Scientist: The target is a BON domain-containing protein from Micromonospora, possibly just one domain of it. The site is mostly a helical face with neighbouring loops, and the binder is an antibody Fv.

Target sequence: MVLPWPFPDDDARPSEPSPTPPGNDDRRIAAEVTQRLNGNRLTRRQRIVVEVQNRVVILGGTVESPDVRLTAGELAWGVHGVADVCNTLRLTNRQRPRR

Starting design: VH: QVQLQQSDAELVKPGASVKISCKASGYDFTLHNIHWAKQKPEQGLEWIGYIDLVLDFIKYNEKFKGKATLTADKSSSTAYMQLNSLTSEDSAVYFCKRYPPDHWGQGTTLTVSS VL: DIQMTQSPASLSVSVGETVTITCRASENIDKFLAWYQQKQGKSPQLLVYAANKLADGVPSRFSGSGSGTQYSLKINSLQSEDFGSYYCQHSYSHPLTFGGGTRLEIK

This is the structural model for those sequences.
């Protein structure tokens, strides 16, 4: 009998990135992605968290619309050296008109 | 190693429907968007729409609303496009594409013959 | 809808020449612009993204430039394998329209 998730204290999940440590490229990619997100009118007011591991950009948090999610992914992809983008952004449900 | 394998070419009669498949492998299908495009031999590419598998959201080019229906089966990592009420104007090569980042399927040729 | 006007529609050139293809957007697309190469019978392949970033594996003789509404793809020192069709596409807003294409033929 094998339990699928017996190990929560590791900073990794079963989908943990490669053990290769973050290099100068990951730090540069994170800074540039963050700069692009802060400079774009659609994305700069959103609650977007950027992580980069082994040249994979991970986008987390919430955005106002599907179009903003797409734009955030494109901005991350537009950074040189990005190997992949894991775009997990969700829609915020704040401030929806009731009527 | 990312691959999008599209279904085989189709030869169909006017008025029929066809469902083109796009099977994804080599990445987490549920975390990316799938776009579709049409290309006629002497015309350029036209964007049809996309499906966002994180949000379960579909956006169509207005030109293709009513003509195309986009769906996906997350358990089989397969996106689908159904084309209805076919006419000779629908004869084209149809591509699926993961985007962003770009990875294209090989294309599916649809021939609608009278 | 944002219209992409691509020119020229076709071009016949010799190996070793330098080629420039242009796309004009009907409104600002803020460098949300990609260039694709398509060989006969194949799917399009990404050459340039974000207006001026070269995709992995693309030879350095290709370059993209532009901002706002005006964009260009330049091919220095044309090689025989560069013939085919070229398309721009914006991703600034929906629909994601393509330029009309440029067929590059070798003399």
């Amino acid at each position: 009998m094998v339990l699928p998730w017996p190990f929560p204290d590791d900073d990794a999940r079963p989908s943990e990135p490669s053990p290769t440590p973050p290099g100068n490229d990951d730090r540069r990619i994170a800074a540039e992605v963050t700069q692009r997100l802060n400079g774009n009118r659609l994305t700069r007011r959103q609650r977007i968290v950027v992580e980069v591991q082994n040249r994979v950009v991970i986008l987390g948090g919430t955005v106002e619309s599907p179009d903003v999610r797409l734009t955030a992914g494109e901005l991350a992809w537009g950074v040189h050296g990005v190997a992949d983008v894991c775009n997990t952004l969700r829609l915020t449900n704040r401030q929806r008109p009731r009527r | 190693q990312v691959q999008l394998q599209q279904s085989d070419a189709e030869l169909v009669k006017p008025g029929a429907s066809v469902k083109i498949s796009c099977k994804a492998s080599g990445y987490d299908f549920t975390l990316h968007n799938i776009h579709w495009a049409k290309q006629k031999p002497e015309q350029g590419l036209e964007w049809i729409g996309y499906i966002d598998l994180v949000l379960d959201f579909i956006k169509y080019n207005e030109k293709f609303k009513g003509k195309a229906t986009l769906t996906a089966d997350k358990s089989s990592s397969t996106a689908y496009m159904q084309l209805n009420s076919l006419t000779s104007e629908d004869s084209a090569v149809y591509f699926c594409k993961r985007y962003p980042p770009d990875h294209w399927g090989q294309g599916t040729t649809l021939t609608v013959s009278s | 809808d944002i219209q992409m006007t691509q020119s020229p529609a076709s071009l016949s050139v010799s190996v070793g020449e330098t080629v420039t293809i242009t796309c004009r957007a009907s409104e600002n697309i803020d460098k949300f612009l990609a260039w694709y190469q398509q060989k006969q019978g194949k799917s399009p392949q990404l050459l340039v993204y974000a207006a001026n970033k070269l995709a992995d594996g693309v030879p350095s003789r290709f370059s993209g430039s532009g901002s706002g509404t005006q964009y260009s793809l330049k091919i220095n020192s044309l090689q025989s394998e560069d013939f085919g069709s070229y398309y721009c596409q914006h991703s600034y807003s929906h629909p994601l329209t393509f330029g009309g294409g440029t067929r590059l033929e070798i003399k």

Colleague: Numbering runs sequentially along each chain. Every structure and binding verdict here comes from computation, not measurement.

Scientist: Do heavy-chain N33S and P101L together change the binder's hold on the target?

Colleague: Yes, the predicted hold weakens. In CDR-H1, Asn33 hydrogen-bonds to target Arg69, which the shorter serine only grazes. In CDR-H3, Leu101 rests on target Trp77 as proline does. Heavy-chain Tyr50 also leaves target Leu70. Those losses may contribute, and the parent sequence stays.

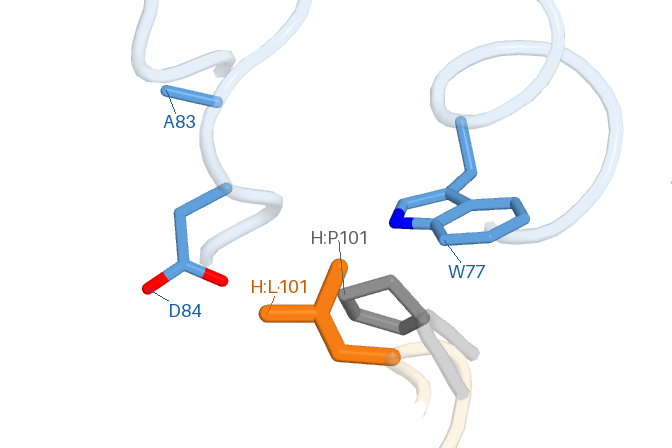
Heavy-chain P101L near target Trp77 and Asp84, with the old side chain gray, the new orange and target residues blue. In every panel, a dashed line is a polar contact in that particular model; a bond that most other predictions lack is treated as absent in the text.

Scientist: Do heavy-chain P100V and light-chain Y92K cost us any binding?

Colleague: Yes, a great deal, with no reliable pose predicted. Pro100 lies against target Leu70 and Trp77, while Tyr92 in CDR-L3 just brushes target Arg41. Losing proline's rigidity could matter, as could placing lysine near arginine. We keep neither.

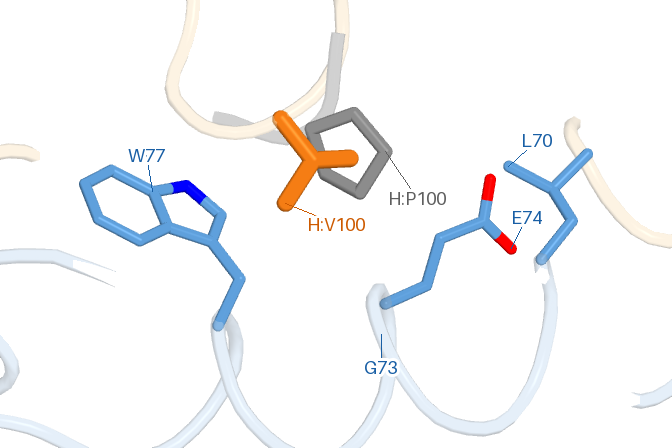
Heavy-chain P100V overlaid on the parent pose, near target Leu70, Glu74 and Trp77.

Scientist: Do heavy-chain L55F and F57L reduce binding?

Colleague: Yes, predicted binding drops sharply, and the pose is uncertain. In CDR-H2, Leu55 nestles among target Pro66, Arg69, Arg90 and Leu91, and Phe57 covers Pro66. The swap preserves hydrophobic character, so shape probably matters here. The parent sequence stands.

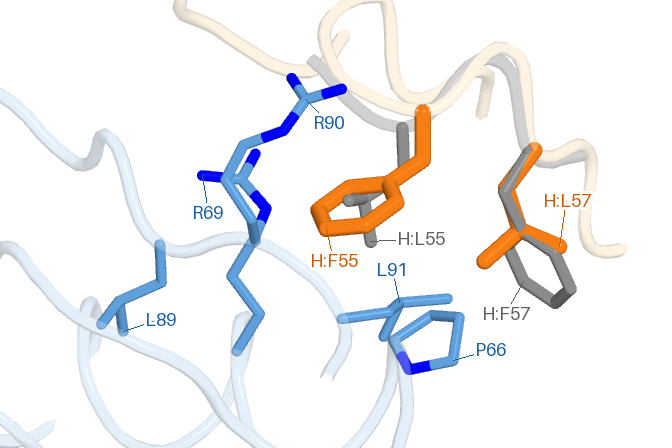
Heavy-chain L55F and F57L overlaid on the parent pose, near target Pro66, Arg69 and Leu91.

Scientist: Do heavy-chain D52E, V54F and P101S leave binding better or worse?

Colleague: Far worse, the prediction says, without a dependable pose. In the parent sequence, Asp52 forms a salt bridge with target Arg69, Val54 contacts Arg69 and Arg90, and Pro101 meets Trp77. A longer acid, a bulky ring or a small polar residue could each disturb that fit. All are dropped.

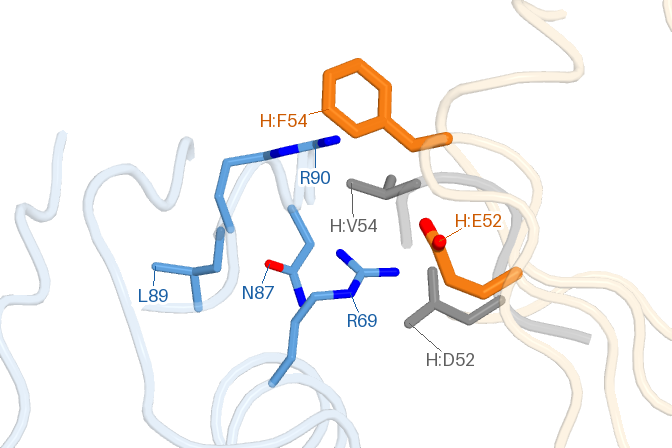
Heavy-chain D52E and V54F overlaid on the parent pose, near target Arg69 and Arg90.

Scientist: With heavy-chain P100I and light-chain S91Q, is binding increased, decreased or unchanged?

Colleague: Greatly decreased in the prediction, with no trustworthy pose. Isoleucine replaces the proline against target Leu70 and Trp77, and glutamine lengthens a CDR-L3 side chain that hydrogen-bonds to target Glu74. Either might crowd the helix, so neither carries forward.

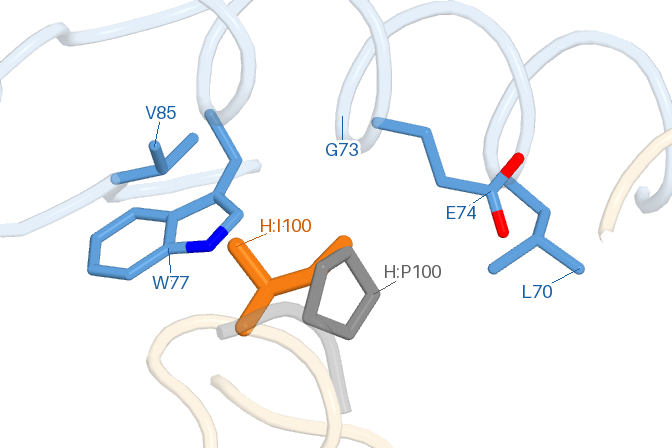
Heavy-chain P100I overlaid on the parent pose, near target Leu70, Glu74 and Trp77.

Scientist: Are heavy-chain P100K and P101I likely to make the binder stickier?

Colleague: No, predicted binding is about level. Lys100 keeps target Trp77 and trades Leu70 for a salt bridge with Glu74, while Ile101 touches Asp84 as well as Trp77. However, CDR-H2 loses some packing on target Pro66, Arg69 and Leu70, perhaps cancelling the gains. The parent sequence stays, but proline is evidently replaceable.

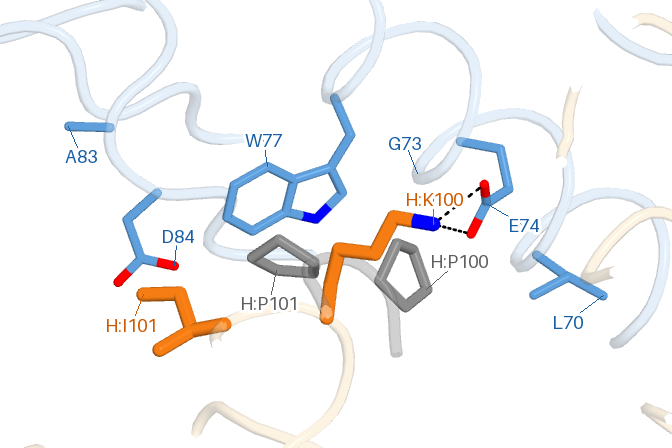
Heavy-chain P100K and P101I near target Glu74, Trp77 and Asp84.

Scientist: If we swap in heavy-chain N33Y and light-chain N52D, does the binder hold on differently?

Colleague: Yes, it is predicted to hold better. Position 33 gives up its hydrogen bond to target Arg69 and lays a ring against Leu70, which heavy-chain Tyr50 releases. Light-chain position 52, in CDR-L2, has no stable contact before or after. Covering the leucine plausibly helps, though the substitutions aren't separated. Both enter the parent sequence.

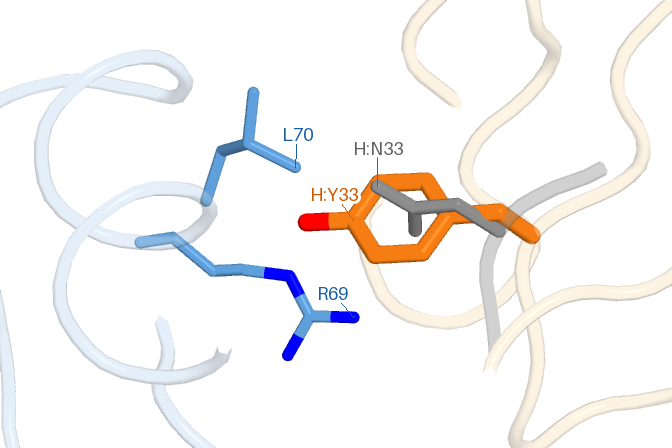
Heavy-chain N33Y near target Arg69 and Leu70.

Scientist: Is there a binding cost to light-chain K53I, S91N and H94Y?

Colleague: No, the model predicts a gain. Ile53 sits against target Gly78 and His80 like the lysine, but without its charge. Asn91 retains the hydrogen bond to target Glu74, and Tyr94 exchanges histidine's bond to Asp67 for packing on Leu70. Heavy-chain Lys59 now pairs with target Asp67, and light-chain Asp52 bonds to His80. The credit can't be divided, and all three carry forward.

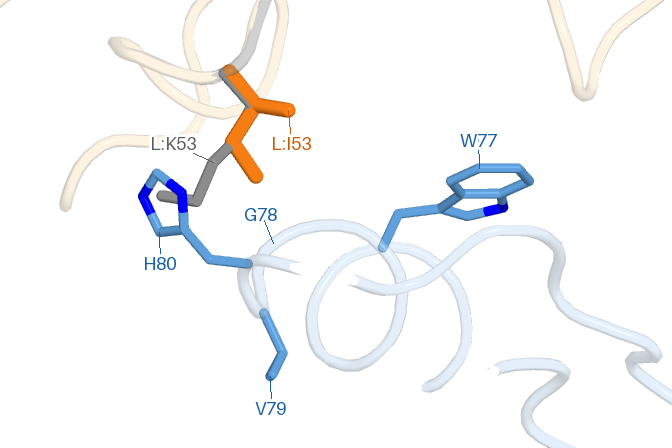
Light-chain K53I near target Gly78, Val79 and His80.

Scientist: Do heavy-chain V54Y and Y99N, with light-chain Y94K, reduce binding?

Colleague: Yes, severely, and no convincing pose is predicted. Val54 sits against target Arg69, Tyr99 both touches and hydrogen-bonds to Glu74, and Tyr94 covers Leu70. Removing two interface rings while enlarging the valine may disrupt too much. We keep the parent sequence.

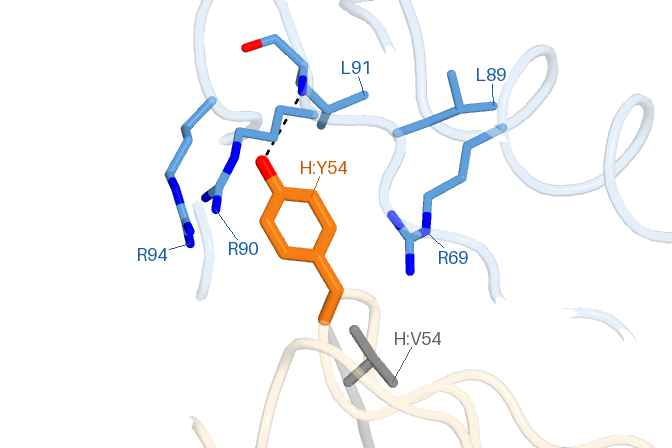
Heavy-chain V54Y near target Arg69, Arg90 and Leu91.

Scientist: Tell me whether heavy-chain D52W and F57M leave binding better or worse.

Colleague: Much worse, in a different predicted pose. Position 52 goes from a salt bridge with target Arg69 to packing on Thr71 and Leu75, and position 57 moves from Pro66 to Glu74. Tryptophan cannot supply the negative charge, which may help orient the binder. Both are discarded.

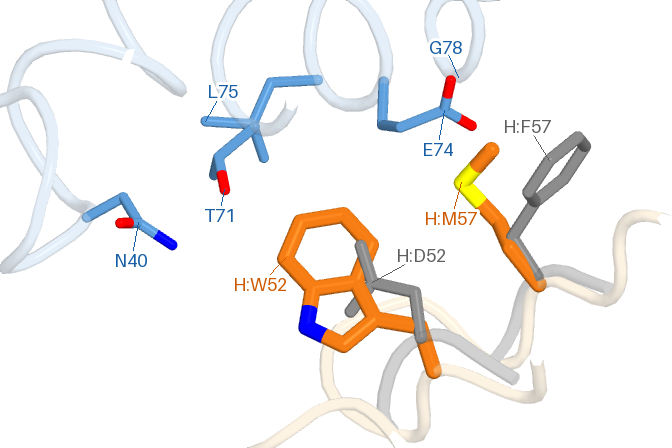
Heavy-chain D52W and F57M near target Thr71, Glu74 and Leu75, with the old binder overlaid on the new pose.

Scientist: How would you classify binding with heavy-chain V54D and light-chain F32M?

Colleague: Decreased, as modelled. Asp54 turns valine's packing on target Arg69 into a salt bridge. In CDR-L1, Met32 keeps target Leu75 but loses the ring's contact with Glu74, and light-chain Tyr94 leaves Leu70. Heavy-chain Tyr50 picks up target Asp67 and Leu70, yet the new contacts apparently don't compensate. The parent sequence stays.

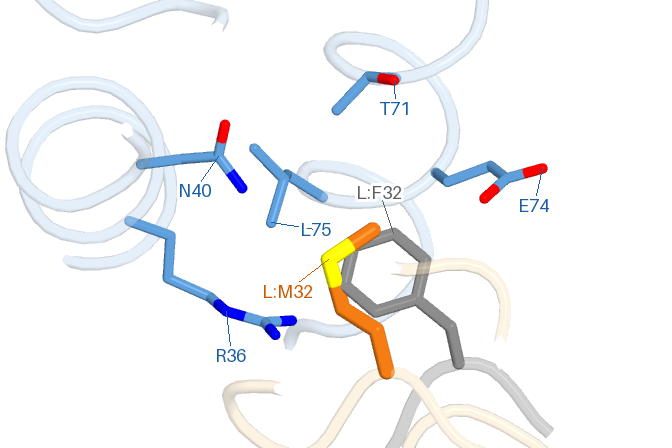
Light-chain F32M near target Thr71, Glu74 and Leu75.

Scientist: Should heavy-chain Y33L and Y99E make the binder stickier?

Colleague: No, it is predicted to be less sticky. Leu33 still touches target Leu70, but Glu99 replaces tyrosine's hydrogen bond to target Glu74 with a nearby negative charge. Repulsion is a likely contributor, and light-chain contacts with target His80 and Leu70 also go. Neither is kept.

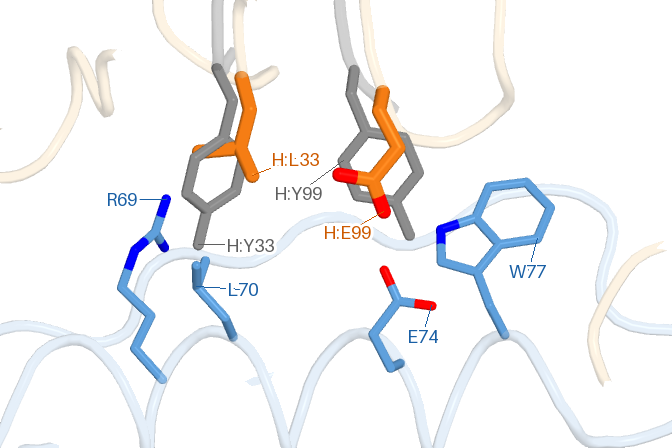
Heavy-chain Y33L and Y99E near target Leu70 and Glu74.

Scientist: Would heavy-chain D52A and light-chain D52H alter the hold?

Colleague: Yes, the predicted hold is far weaker, and the pose unresolved. The heavy-chain aspartate pairs with target Arg69, and the light-chain one hydrogen-bonds to His80. Both acids vanish together, so either could be responsible. The parent sequence retains them.

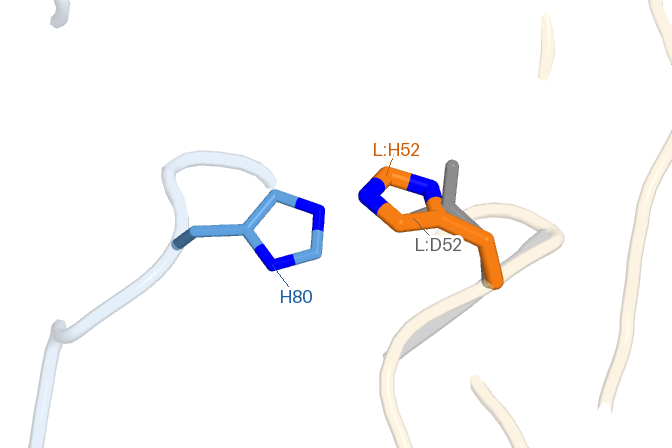
Light-chain D52H overlaid on the parent pose, near target His80.

Scientist: Do heavy-chain Y33F and Y99F, plus light-chain I53V, cost binding?

Colleague: Yes, the predicted loss is large, with no credible pose. The substitutions strip hydroxyls from the rings on target Leu70 and Glu74, and shorten the side chain against Gly78 and His80. Phe99 cannot make tyrosine's hydrogen bond to Glu74, which is one plausible cause. None is retained.

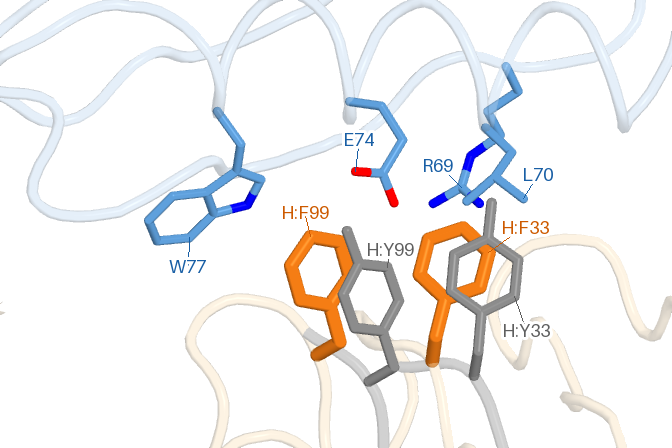
Heavy-chain Y33F and Y99F near target Leu70 and Glu74.

Scientist: Do heavy-chain P100R and light-chain L96W reduce binding?

Colleague: No, predicted binding increases. Arg100 rests on target Trp77 as proline does, and Trp96 in CDR-L3 reaches Leu70, where leucine has no lasting contact. Light-chain Tyr94 switches from Leu70 to a hydrogen bond with target Asp67, heavy-chain Lys59 loses its salt bridge there, and light-chain Ile53 adds Val79. Arginine may suit the aromatic ring, and tryptophan may fill a gap. Both join the parent sequence.

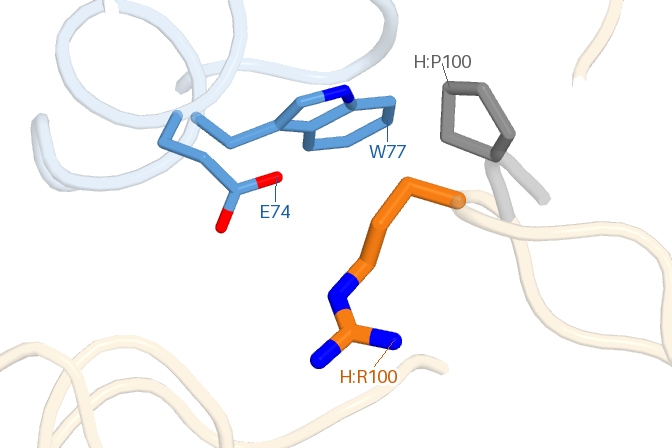
Heavy-chain P100R near target Glu74 and Trp77.

Scientist: Is binding better or worse with heavy-chain Y33F and light-chain I53Q?

Colleague: Worse, by prediction. Phe33 maintains the packing on target Leu70, but Gln53 touches only Gly78, giving up Val79 and His80. That loop may prefer isoleucine's shape, although the missing tyrosine hydroxyl could matter too. The parent sequence stays.

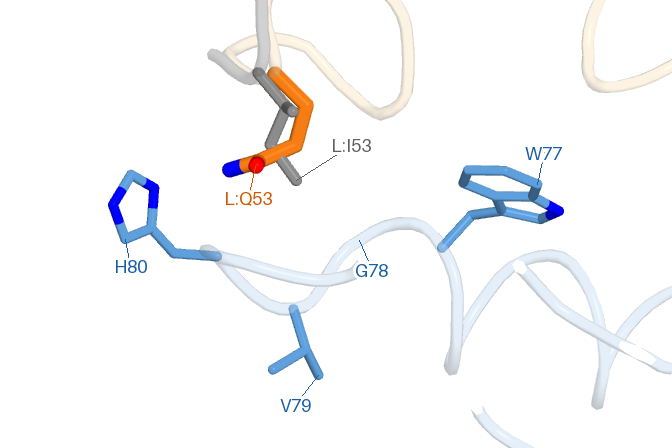
Light-chain I53Q near target Gly78, Val79 and His80.

Scientist: Classify the effect of heavy-chain R100D and light-chain A50G on binding.

Colleague: Strongly decreased, as computed. Asp100 still touches target Trp77 and even hydrogen-bonds to it, but brings negative charge close to Glu74. Gly50 in CDR-L2 loses only a glancing contact with target Gly78. Repulsion seems the likelier cause, though glycine could loosen the loop. Both are dropped.

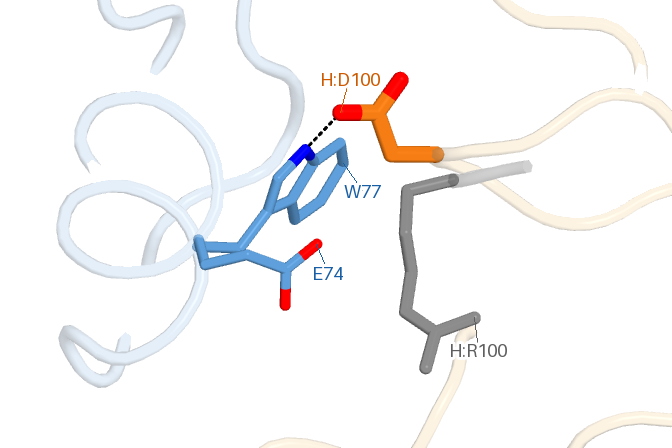
Heavy-chain R100D near target Glu74 and Trp77.

Scientist: Are heavy-chain L55R and R100L, with light-chain I53L, likely to add stickiness?

Colleague: No, predicted binding is far poorer, without a settled pose. Arg55 puts positive charge where leucine meets target Arg69 and Arg90. Leu100 removes the charge beside Trp77, and Leu53 reshapes the side chain against Gly78 through His80. Any could contribute, and the parent sequence stands.

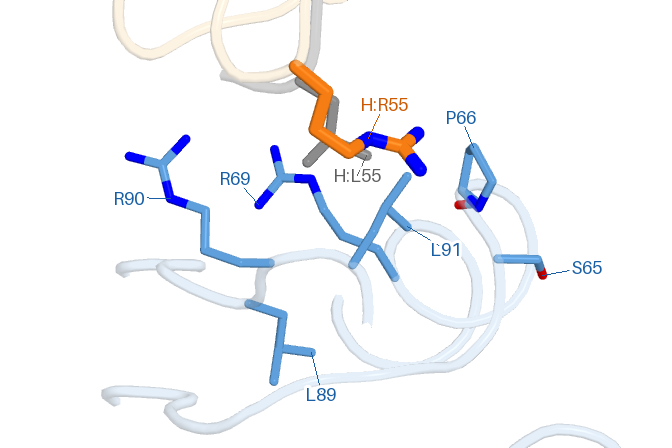
Heavy-chain L55R overlaid on the parent pose, near target Pro66, Arg69 and Arg90.

Scientist: Which design comes out best overall?

Colleague: The one with heavy-chain N33Y and P100R and light-chain N52D, K53I, S91N, H94Y and L96W. It is predicted to bind far better than the start, with a confidently modelled interface.

Final design: VH: QVQLQQSDAELVKPGASVKISCKASGYDFTLHYIHWAKQKPEQGLEWIGYIDLVLDFIKYNEKFKGKATLTADKSSSTAYMQLNSLTSEDSAVYFCKRYRPDHWGQGTTLTVSS VL: DIQMTQSPASLSVSVGETVTITCRASENIDKFLAWYQQKQGKSPQLLVYAADILADGVPSRFSGSGSGTQYSLKINSLQSEDFGSYYCQHNYSYPWTFGGGTRLEIK

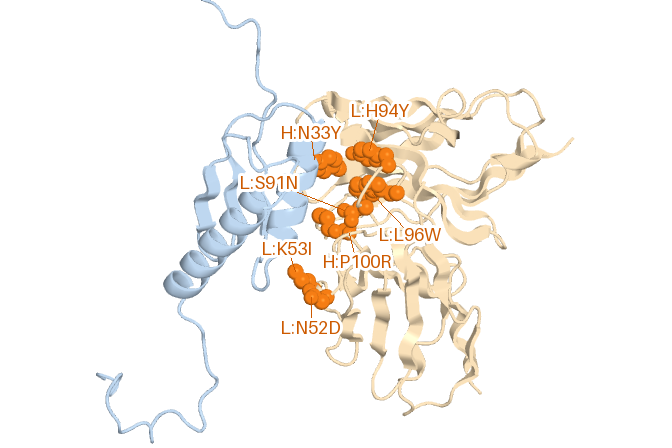
The whole final complex, target pale blue and binder pale orange, with side chains that differ from the start as orange spheres.

Scientist: So what does this target want from a binder?

Colleague: Every round combines substitutions, so single-position preferences are inferences. The predictions favor aromatic cover for target Leu70, from heavy-chain Tyr33 and Tyr50 and light-chain Trp96. They favor heavy-chain Asp52 opposite target Arg69, with Val54, Leu55 and Phe57 supplying hydrophobic packing around Arg69 and Pro66.

Target Glu74 suits hydrogen-bond donors, heavy-chain Tyr99 and light-chain Asn91, with light-chain Phe32 alongside, while Asp67 takes a bond from light-chain Tyr94. Target Trp77 accommodates a long, positive side chain at heavy-chain position 100, beside Pro101, and the loop through His80 suits light-chain Ile53.

The predictions argue against acids near target Glu74, branched hydrophobic residues at heavy-chain position 100, large rings at heavy-chain positions 54 and 55, and replacing heavy-chain Asp52 or Tyr99.